# Mutating a minibinder against a Vagococcus transcriptional regulator

The target is a winged helix-turn-helix transcriptional regulator from Vagococcus.

Target sequence: MAKNTCDVDLIHQEDVAFCKEEIEKVALESVLKKFKLIADEKRFKILYSLSLEKELCVCDIANILDSSIATASHHLQQLKKIGAVDHRQKGKMLYYSIKNQELVQLIQLGISLQEGE

Starting binder sequence: GLSASTKRRLRALLRAIVEAVPEEEDKKKKKKALKVFRKELKKLSEEELDALEMMLMEYRAENPDLSEEDFDEVLDAISEAAAAYEEENQ

Predicted complex (target, then binder):
């Protein structure tokens, strides 16, 4: 791999070392997985809908997405695997709710960015 | 809808998956049943996958003491089949 062509005298070595140390403390794979999963139209819609309504059944979510139940369930399972949502059986249906409110805050910040443009 | 014969086969596979006990012989049967189940799911239409998902929810409602982990494995199998349909329609 090619090294960069930066002059060593122009590199702020203490700042570089500090940033590298701080980056190593971050579970990057875990964090990036969450970002990648919510950067999807259907999964974004699910999380936003659940932030507006405390709990929704899988059929409600399928209708919000204009999708099959199986497709909605697929995206819900992906969100469940990263700890974003949980489900519980309630009568004949599975109901989903937000488990990680910090991801909801992230979505709301993302929506607020559209106003800065 | 699922045909009566397909429903019977899938329900039998579902039982084999979710009613297995933690013994080596039952673990092998569960793993084999899951493999067959995934293969059967690939043959189903999107409407049939929806019918299956509704059947699974009904089954869990009737059997509330069964493992959540086992039910999530079945949901994952259905999820994989649904993802394949979504990719084909890109």
């Amino acid at each position: 791999m090619a090294k960069n062509t930066c002059d060593v005298d122009l590199i702020h070595q203490e700042d570089v070392a500090f940033c590298k140390e701080e980056i190593e403390k971050v579970a990057l794979e875990s964090v990036l997985k969450k970002f990648k999963l919510i950067a999807d139209e259907k999964r974004f819609k699910i999380l936003y809908s659940l932030s507006l309504e405390k709990e929704l059944c899988v059929c409600d979510i399928a209708n919000i997405l204009d999708s099959s139940i199986a497709t909605a369930s697929h995206h819900l399972q992906q969100l469940k695997k990263i700890g974003a949502v949980d489900h519980r059986q309630k009568g004949k249906m599975l109901y989903y709710s937000i488990k990680n409110q910090e991801l909801v805050q992230l979505i709301q910040l993302g929506i607020s960015l559209q106003e800065g443009e | 809808g699922l045909s009566a014969s397909t429903k019977r086969r899938l329900r039998a596979l579902l039982r084999a998956i979710v009613e297995a006990v933690p013994e080596e012989e039952d673990k092998k049967k569960k793993k084999k049943a899951l493999k067959v189940f995934r293969k059967e799911l690939k043959k189903l239409s999107e409407e049939e996958l929806d019918a299956l998902e509704m059947m699974l929810m009904e089954y869990r409602a009737e059997n509330p003491d069964l493992s959540e982990e086992d039910f999530d494995e079945v949901l994952d199998a259905i999820s994989e089949a649904a993802a394949a349909y979504e990719e084909e329609n890109q």

None of these binders has been made or tested, so every structure and binding outcome is computed rather than measured.

## Step 1: V36A

Would I regret ordering the binder with V36A?

Result: Not really; predicted binding is about the same. Binder position 36, in helix 2, has no lasting contact with the target as valine or alanine, which probably explains why trimming it matters so little. The starting design remains the running best.

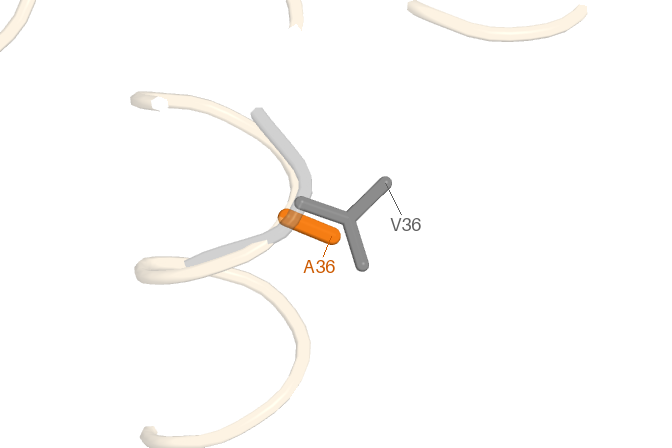
V36A, with no target residue near enough to draw; close-ups show the old side chain in gray, the new one in orange and target residues in blue. Each close-up shows one of several predicted models, with close polar atoms joined by dashes; the discussion ignores those that don't recur across predictions.

## Step 2: D50V and D72Q

Do D50V and D72Q strengthen binding to the target?

Result: No, predicted binding gets far weaker, and both are dropped. Binder D50, in helix 3, hydrogen-bonds to the backbone of target I69 and A70. Binder D72, in helix 4, forms a salt bridge with target K80. The variant cannot be placed reliably on the target. Valine's side chain cannot hydrogen-bond and glutamine has no charge, so either mutation could be responsible.

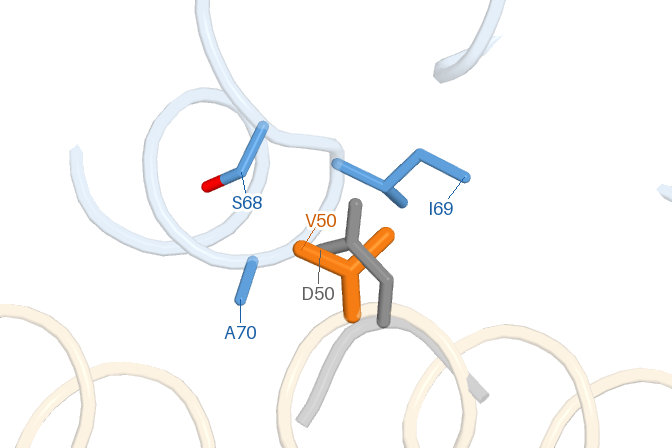
D50V, overlaid on the earlier design's pose, with target S68, I69 and A70.

## Step 3: K43G

In brief, what is the expected effect of K43G on binding?

Result: It is expected to have essentially no effect. Neither lysine nor glycine at this spot in binder helix 2 engages the target consistently, so there seems to be little to lose. The running best is unchanged.

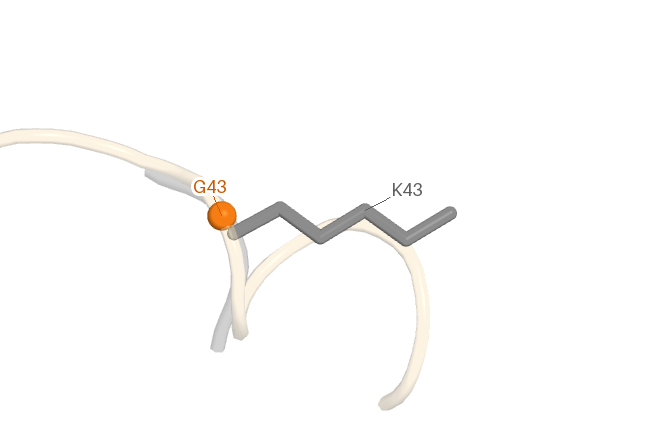
K43G, with no target residue close enough to appear.

## Step 4: E46K

As far as binding goes, is E46K an order I'd regret?

Result: No, it improves predicted binding. Binder E46, in helix 3, hydrogen-bonds to target S68 and T71, whereas lysine only grazes them. Elsewhere, binder E68 settles against target H87 and binder D72 gains a hydrogen bond to target Q77, while bonds to target H74 and H75 disappear. This mixed exchange does not clearly explain the gain. E46K joins the running best.

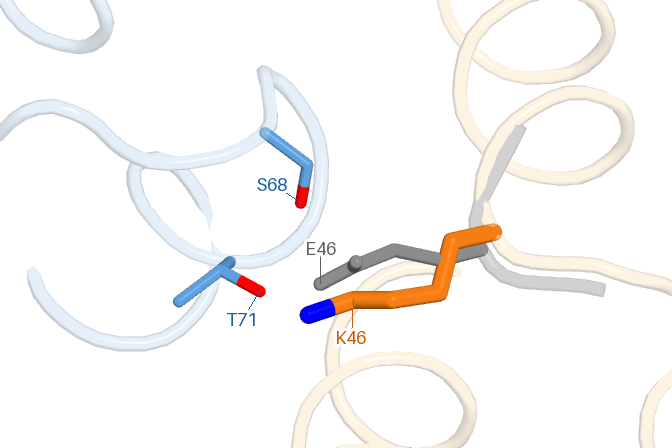
E46K beside target S68 and T71.

## Step 5: M57T and F71M

Does the binder hold the target more tightly with M57T and F71M?

Result: No, modelled binding is much weaker. In binder helix 3, M57 rests against target V58 and L94, while threonine leans on target M93 instead. In binder helix 4, F71 lies against target H87 and L94, while methionine finds no stable partner. Thinner hydrophobic packing around target L94 is a plausible cause, though the two effects cannot be separated. Neither mutation is kept.

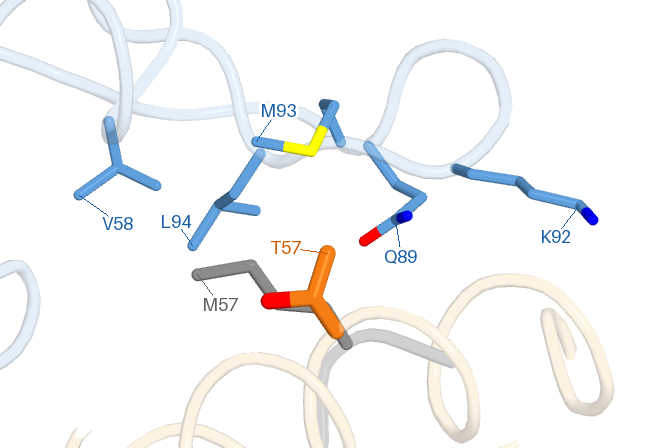
M57T among target V58, Q89, K92, M93 and L94.

## Step 6: E53D

What is E53D expected to do to binding?

Result: It is expected to diminish binding, so E53 stays. This residue in binder helix 3 lies against target I69 and hydrogen-bonds to target S73. Aspartate, one carbon shorter, keeps the bond but touches target A70 in place of I69. Leaving that larger hydrophobic side chain may be the cost, along with a lost salt bridge between binder E80 and target K81.

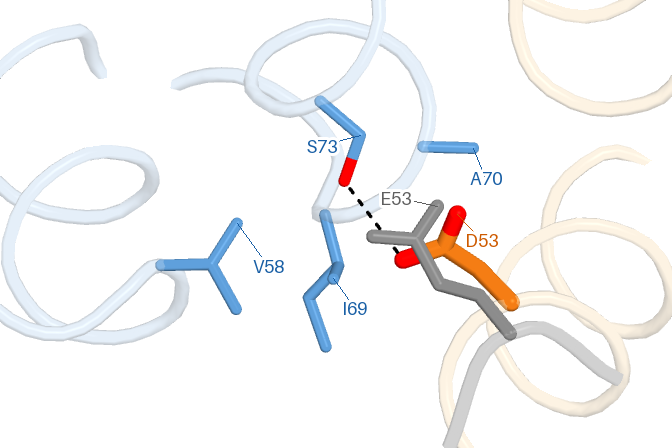
E53D with target V58, I69, A70 and S73.

## Step 7: I78T and S79I

Would I be sorry to have ordered I78T with S79I?

Result: Probably; computed binding gets far worse. In binder helix 4, I78 only brushes target A70, and S79 fits against target S73 and H74. The variant has no dependable bound arrangement to inspect. Isoleucine may crowd position 79, or threonine may weaken the binder's own packing at 78. Both are discarded.

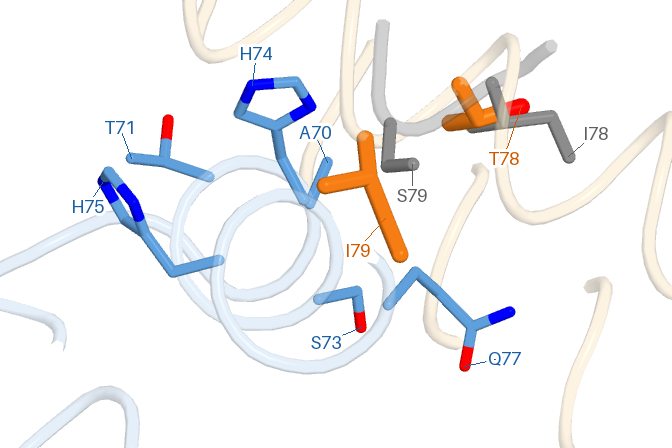
S79I and I78T, overlaid on the earlier design's pose, near target A70, S73, H74 and Q77.

## Step 8: M57I

Does M57I strengthen the binder's grip on the target?

Result: Yes, predicted binding is stronger. Binder position 57 keeps its backbone hydrogen bond to target Q89 and its contact with L94, and trades target V58 for K92 and M93. Next door, binder E58 gains packing and a salt bridge with target K92. The branched, hydrophobic isoleucine seems to suit this strand-and-loop surface. M57I is carried forward alongside E46K.

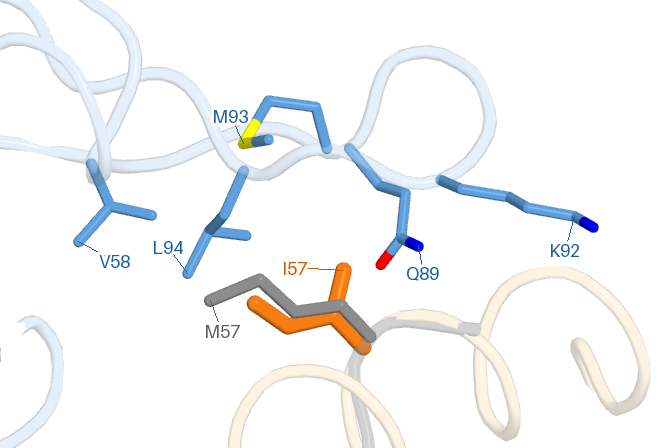
M57I among target V58, Q89, K92, M93 and L94.

## Step 9: I78Q

Briefly, what effect on binding should I expect from I78Q?

Result: Expect binding to diminish sharply. Both side chains at binder position 78 merely skim target A70, so direct contact does not explain the drop. Binder E58, E68 and D72 lose contacts with target K92, H87 and Q77, respectively. Perhaps a hydrophobic residue here helps hold helix 4 in position. The running best keeps I78.

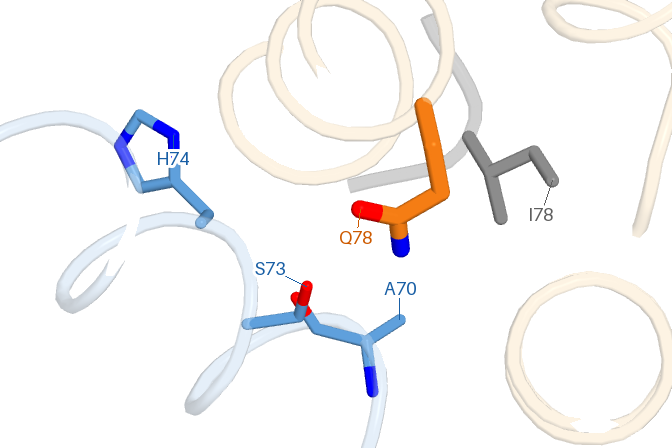
I78Q near target A70, S73 and H74.

## Step 10: D72Q

Is D72Q by itself something I'd regret ordering?

Result: Probably; predicted binding is far worse, and the mutation is dropped. Binder D72 hydrogen-bonds to target Q77 and H87 and pairs its charge with target K80. Glutamine keeps the Q77 bond and still touches K80, but loses the salt bridge and the H87 bond. This suggests that the site favors a short, negatively charged side chain.

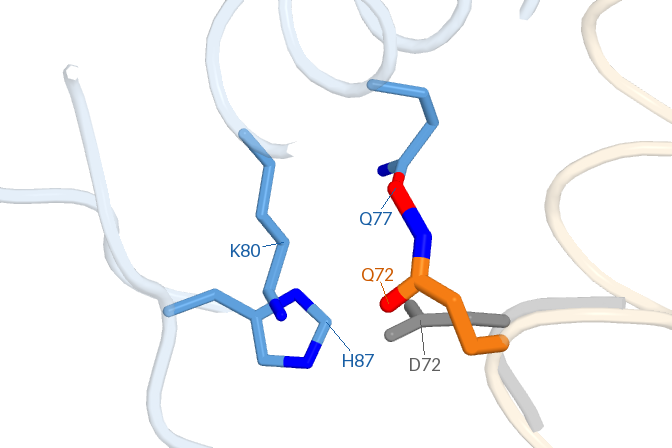
D72Q with target Q77, K80 and H87.

## Step 11: L75I

Does L75I make binding stronger?

Result: No, modelled binding gets weaker. Leucine and isoleucine at this position in binder helix 4 both rest on target Q77, but the variant loses the hydrogen bond from binder D72 to that residue. Branching closer to the backbone may nudge target Q77 out of place. Binder L75 stays.

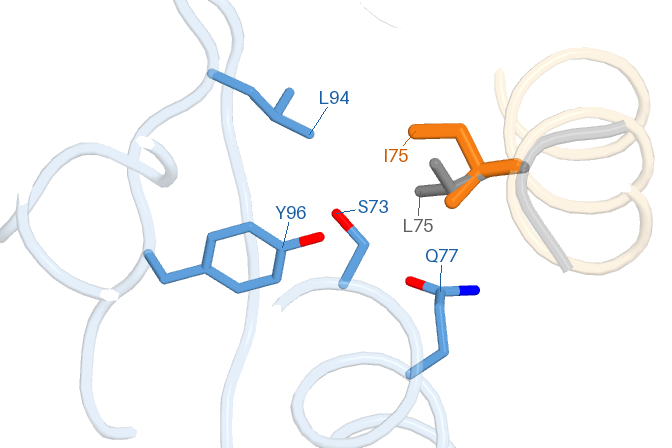
L75I with target S73, Q77, L94 and Y96.

## Step 12: I57E and D72T

In short, how are I57E and D72T expected to affect binding?

Result: They are expected to diminish it greatly, and neither is kept. No trustworthy pose emerges, so the new contacts are unknown. Glutamate puts a charge where binder I57 meets the hydrophobic target residues M93 and L94, and threonine removes the charge that pairs with target K80. Either could account for the loss.

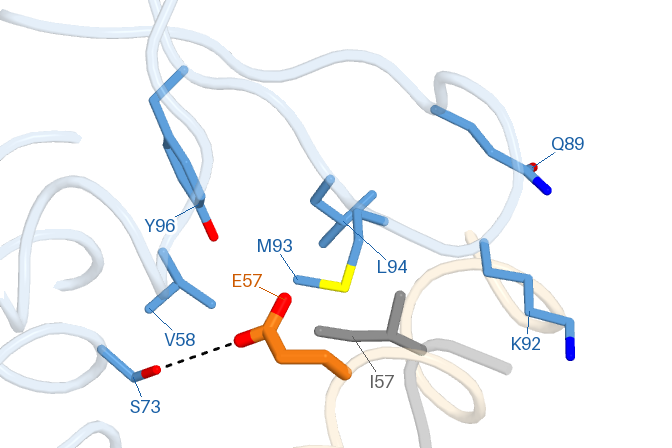
I57E with nearby target residues including Q89, K92, M93 and L94.

## Step 13: A82D

Would ordering A82D be a cause for regret?

Result: Probably; computed binding gets much worse. Binder A82, in helix 4, sits against target A70. Aspartate keeps that contact and adds hydrogen bonds to target S68 and T71, while binder E86 loses its packing against T71. The new bonds may not repay the cost of stripping water from a carboxylate in a tight space. Alanine is retained.

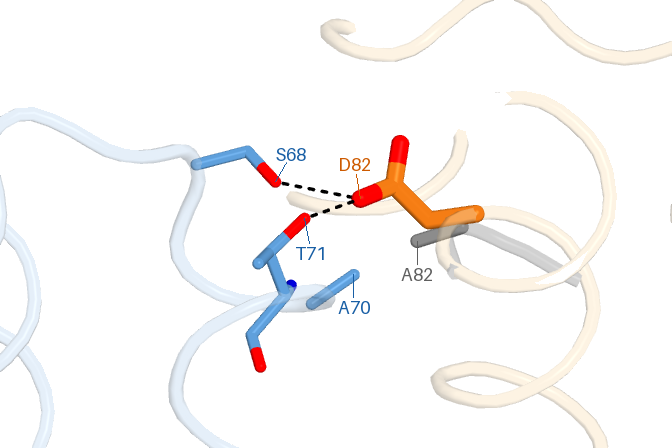
A82D beside target S68, A70 and T71.

## Step 14: F71V

Does F71V tighten binding to the target?

Result: No, predicted binding is far weaker, so F71 stays. The ring of binder F71 covers target H87 and L94, whereas valine makes no persistent contact. Farther along helix 4, binder E86 also lets go of target T71. Valine is hydrophobic but apparently too short to reach the target's strands.

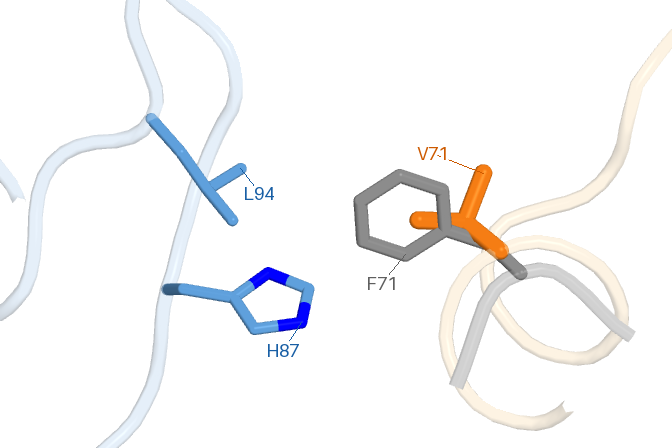
F71V opposite target H87 and L94.

## Step 15: K46E and E53V

What is the expected effect of K46E together with E53V?

Result: The pair is expected to enhance binding. Binder position 46 returns to its original glutamate and rests against target S68. Binder V53 gives up the hydrogen bond to target S73 but contacts both I69 and A70, a nonpolar patch that plausibly suits valine. Since E46K was favorable earlier, E53V is the likelier contributor, though this step does not isolate it. Both enter the running best.

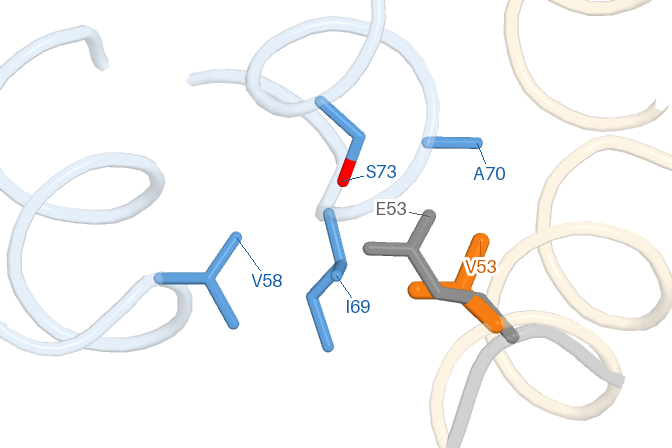
E53V with target V58, I69, A70 and S73.

## Step 16: E86D

If I ordered E86D, would I regret it?

Result: Not really; modelled binding is about unchanged. Either acid at this position in binder helix 4 forms a salt bridge with target K42. Aspartate adds contacts with target T71 and H75, while binder A83 parts from target H74. The shared charge may matter more than side-chain length. The running best keeps E86.

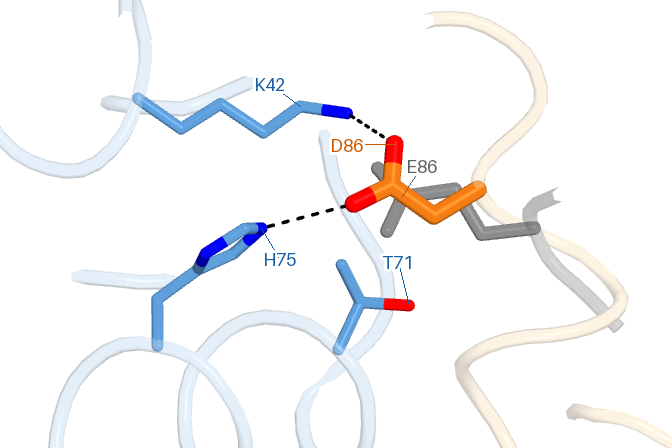
E86D with target K42, T71 and H75.

## Step 17: D72W

Is binding any stronger with D72W?

Result: No, it is predicted to be much weaker. Tryptophan at binder position 72 spreads across target Q77, K80 and H87 and hydrogen-bonds to H87. However, target K80 loses its salt bridges to both binder D72 and E68. The added surface seems a poor substitute for that charge pairing, and the mutation is set aside.

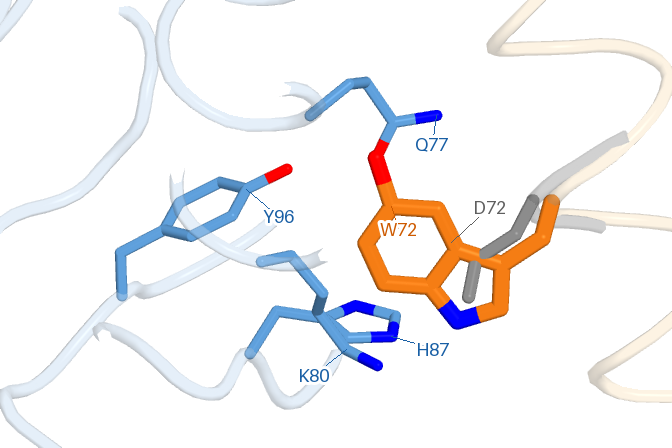
D72W with target Q77, K80, H87 and Y96.

## Step 18: D72A

What should D72A do to binding?

Result: It is expected to diminish binding, so binder D72 stays. Alanine scarcely reaches target Q77 and makes none of aspartate's bonds. The predicted penalty is milder than those for glutamine and tryptophan, which suggests that losing the charge hurts and that extra bulk adds to the cost.

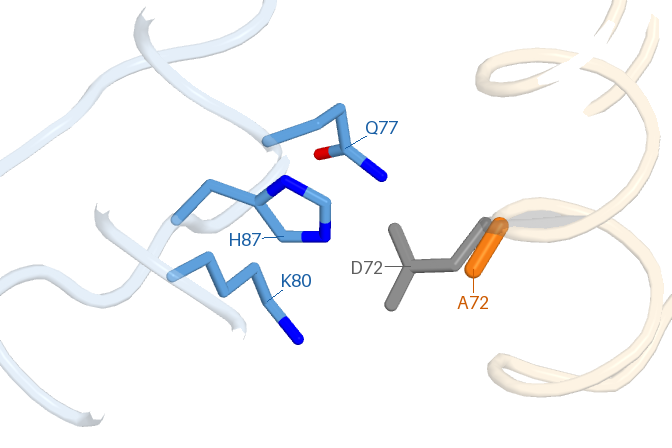
D72A with target Q77, K80 and H87.

## Step 19: F71M and E80L

Would I regret an order combining F71M and E80L?

Result: Probably; predicted binding gets worse. Neither new side chain in binder helix 4 stays in touch with the target. Position 71 loses its packing against target H87 and L94, and position 80 loses its salt bridge with target K81. Both losses may contribute, and neither mutation is kept.

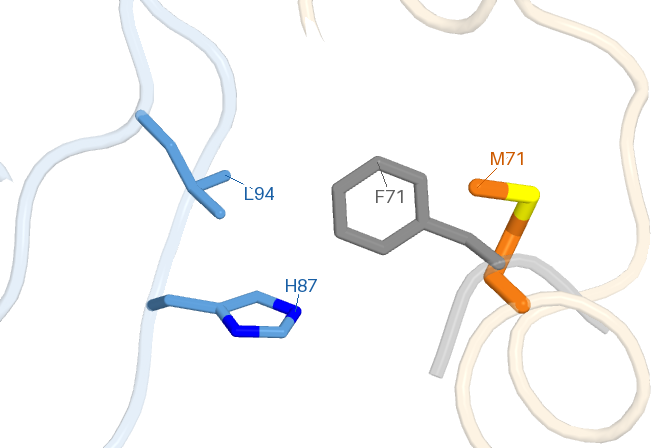
F71M opposite target H87 and L94.

## The overall best design

The best design comes from step 15 and is predicted to bind far better than the start, with a confidently modelled interface. Because position 46 has reverted, its only net mutations are E53V and M57I.

Final binder sequence: GLSASTKRRLRALLRAIVEAVPEEEDKKKKKKALKVFRKELKKLSEEELDALVMMLIEYRAENPDLSEEDFDEVLDAISEAAAAYEEENQ

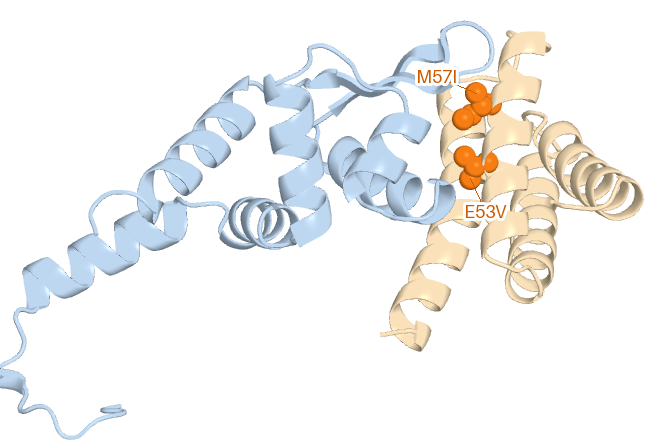
The final complex, with the target in pale blue, the binder in pale orange and the side chains that differ from the start as orange spheres.

## What does this target want from a binder?

Binder helices 3 and 4 carry the modelled interface. On helix 3, the predictions favor branched hydrophobic side chains: V53 against target I69 and A70, and I57 against target M93 and L94. Flanking them, binder D50 bonds to the target backbone and binder E58 pairs with target K92, though neither is mutated alone.

On helix 4, the predictions favor the aromatic F71 against target H87 and L94, leucine at 75, and aspartate at 72 to link target Q77, K80 and H87. Binder E68, D76, E80 and E86 supply further negative charge for target K80, K81 and K42, and either acid serves at position 86. Binder I78 appears worth keeping despite its minimal target contact.

The predictions argue against removing the charge at binder position 72, replacing the ring at 71 with a smaller side chain, shortening 53 to aspartate, making 78 polar or putting an acid at 82. Added contacts alone are a poor guide, as both A82D and D72W gain some while predicted binding falls steeply.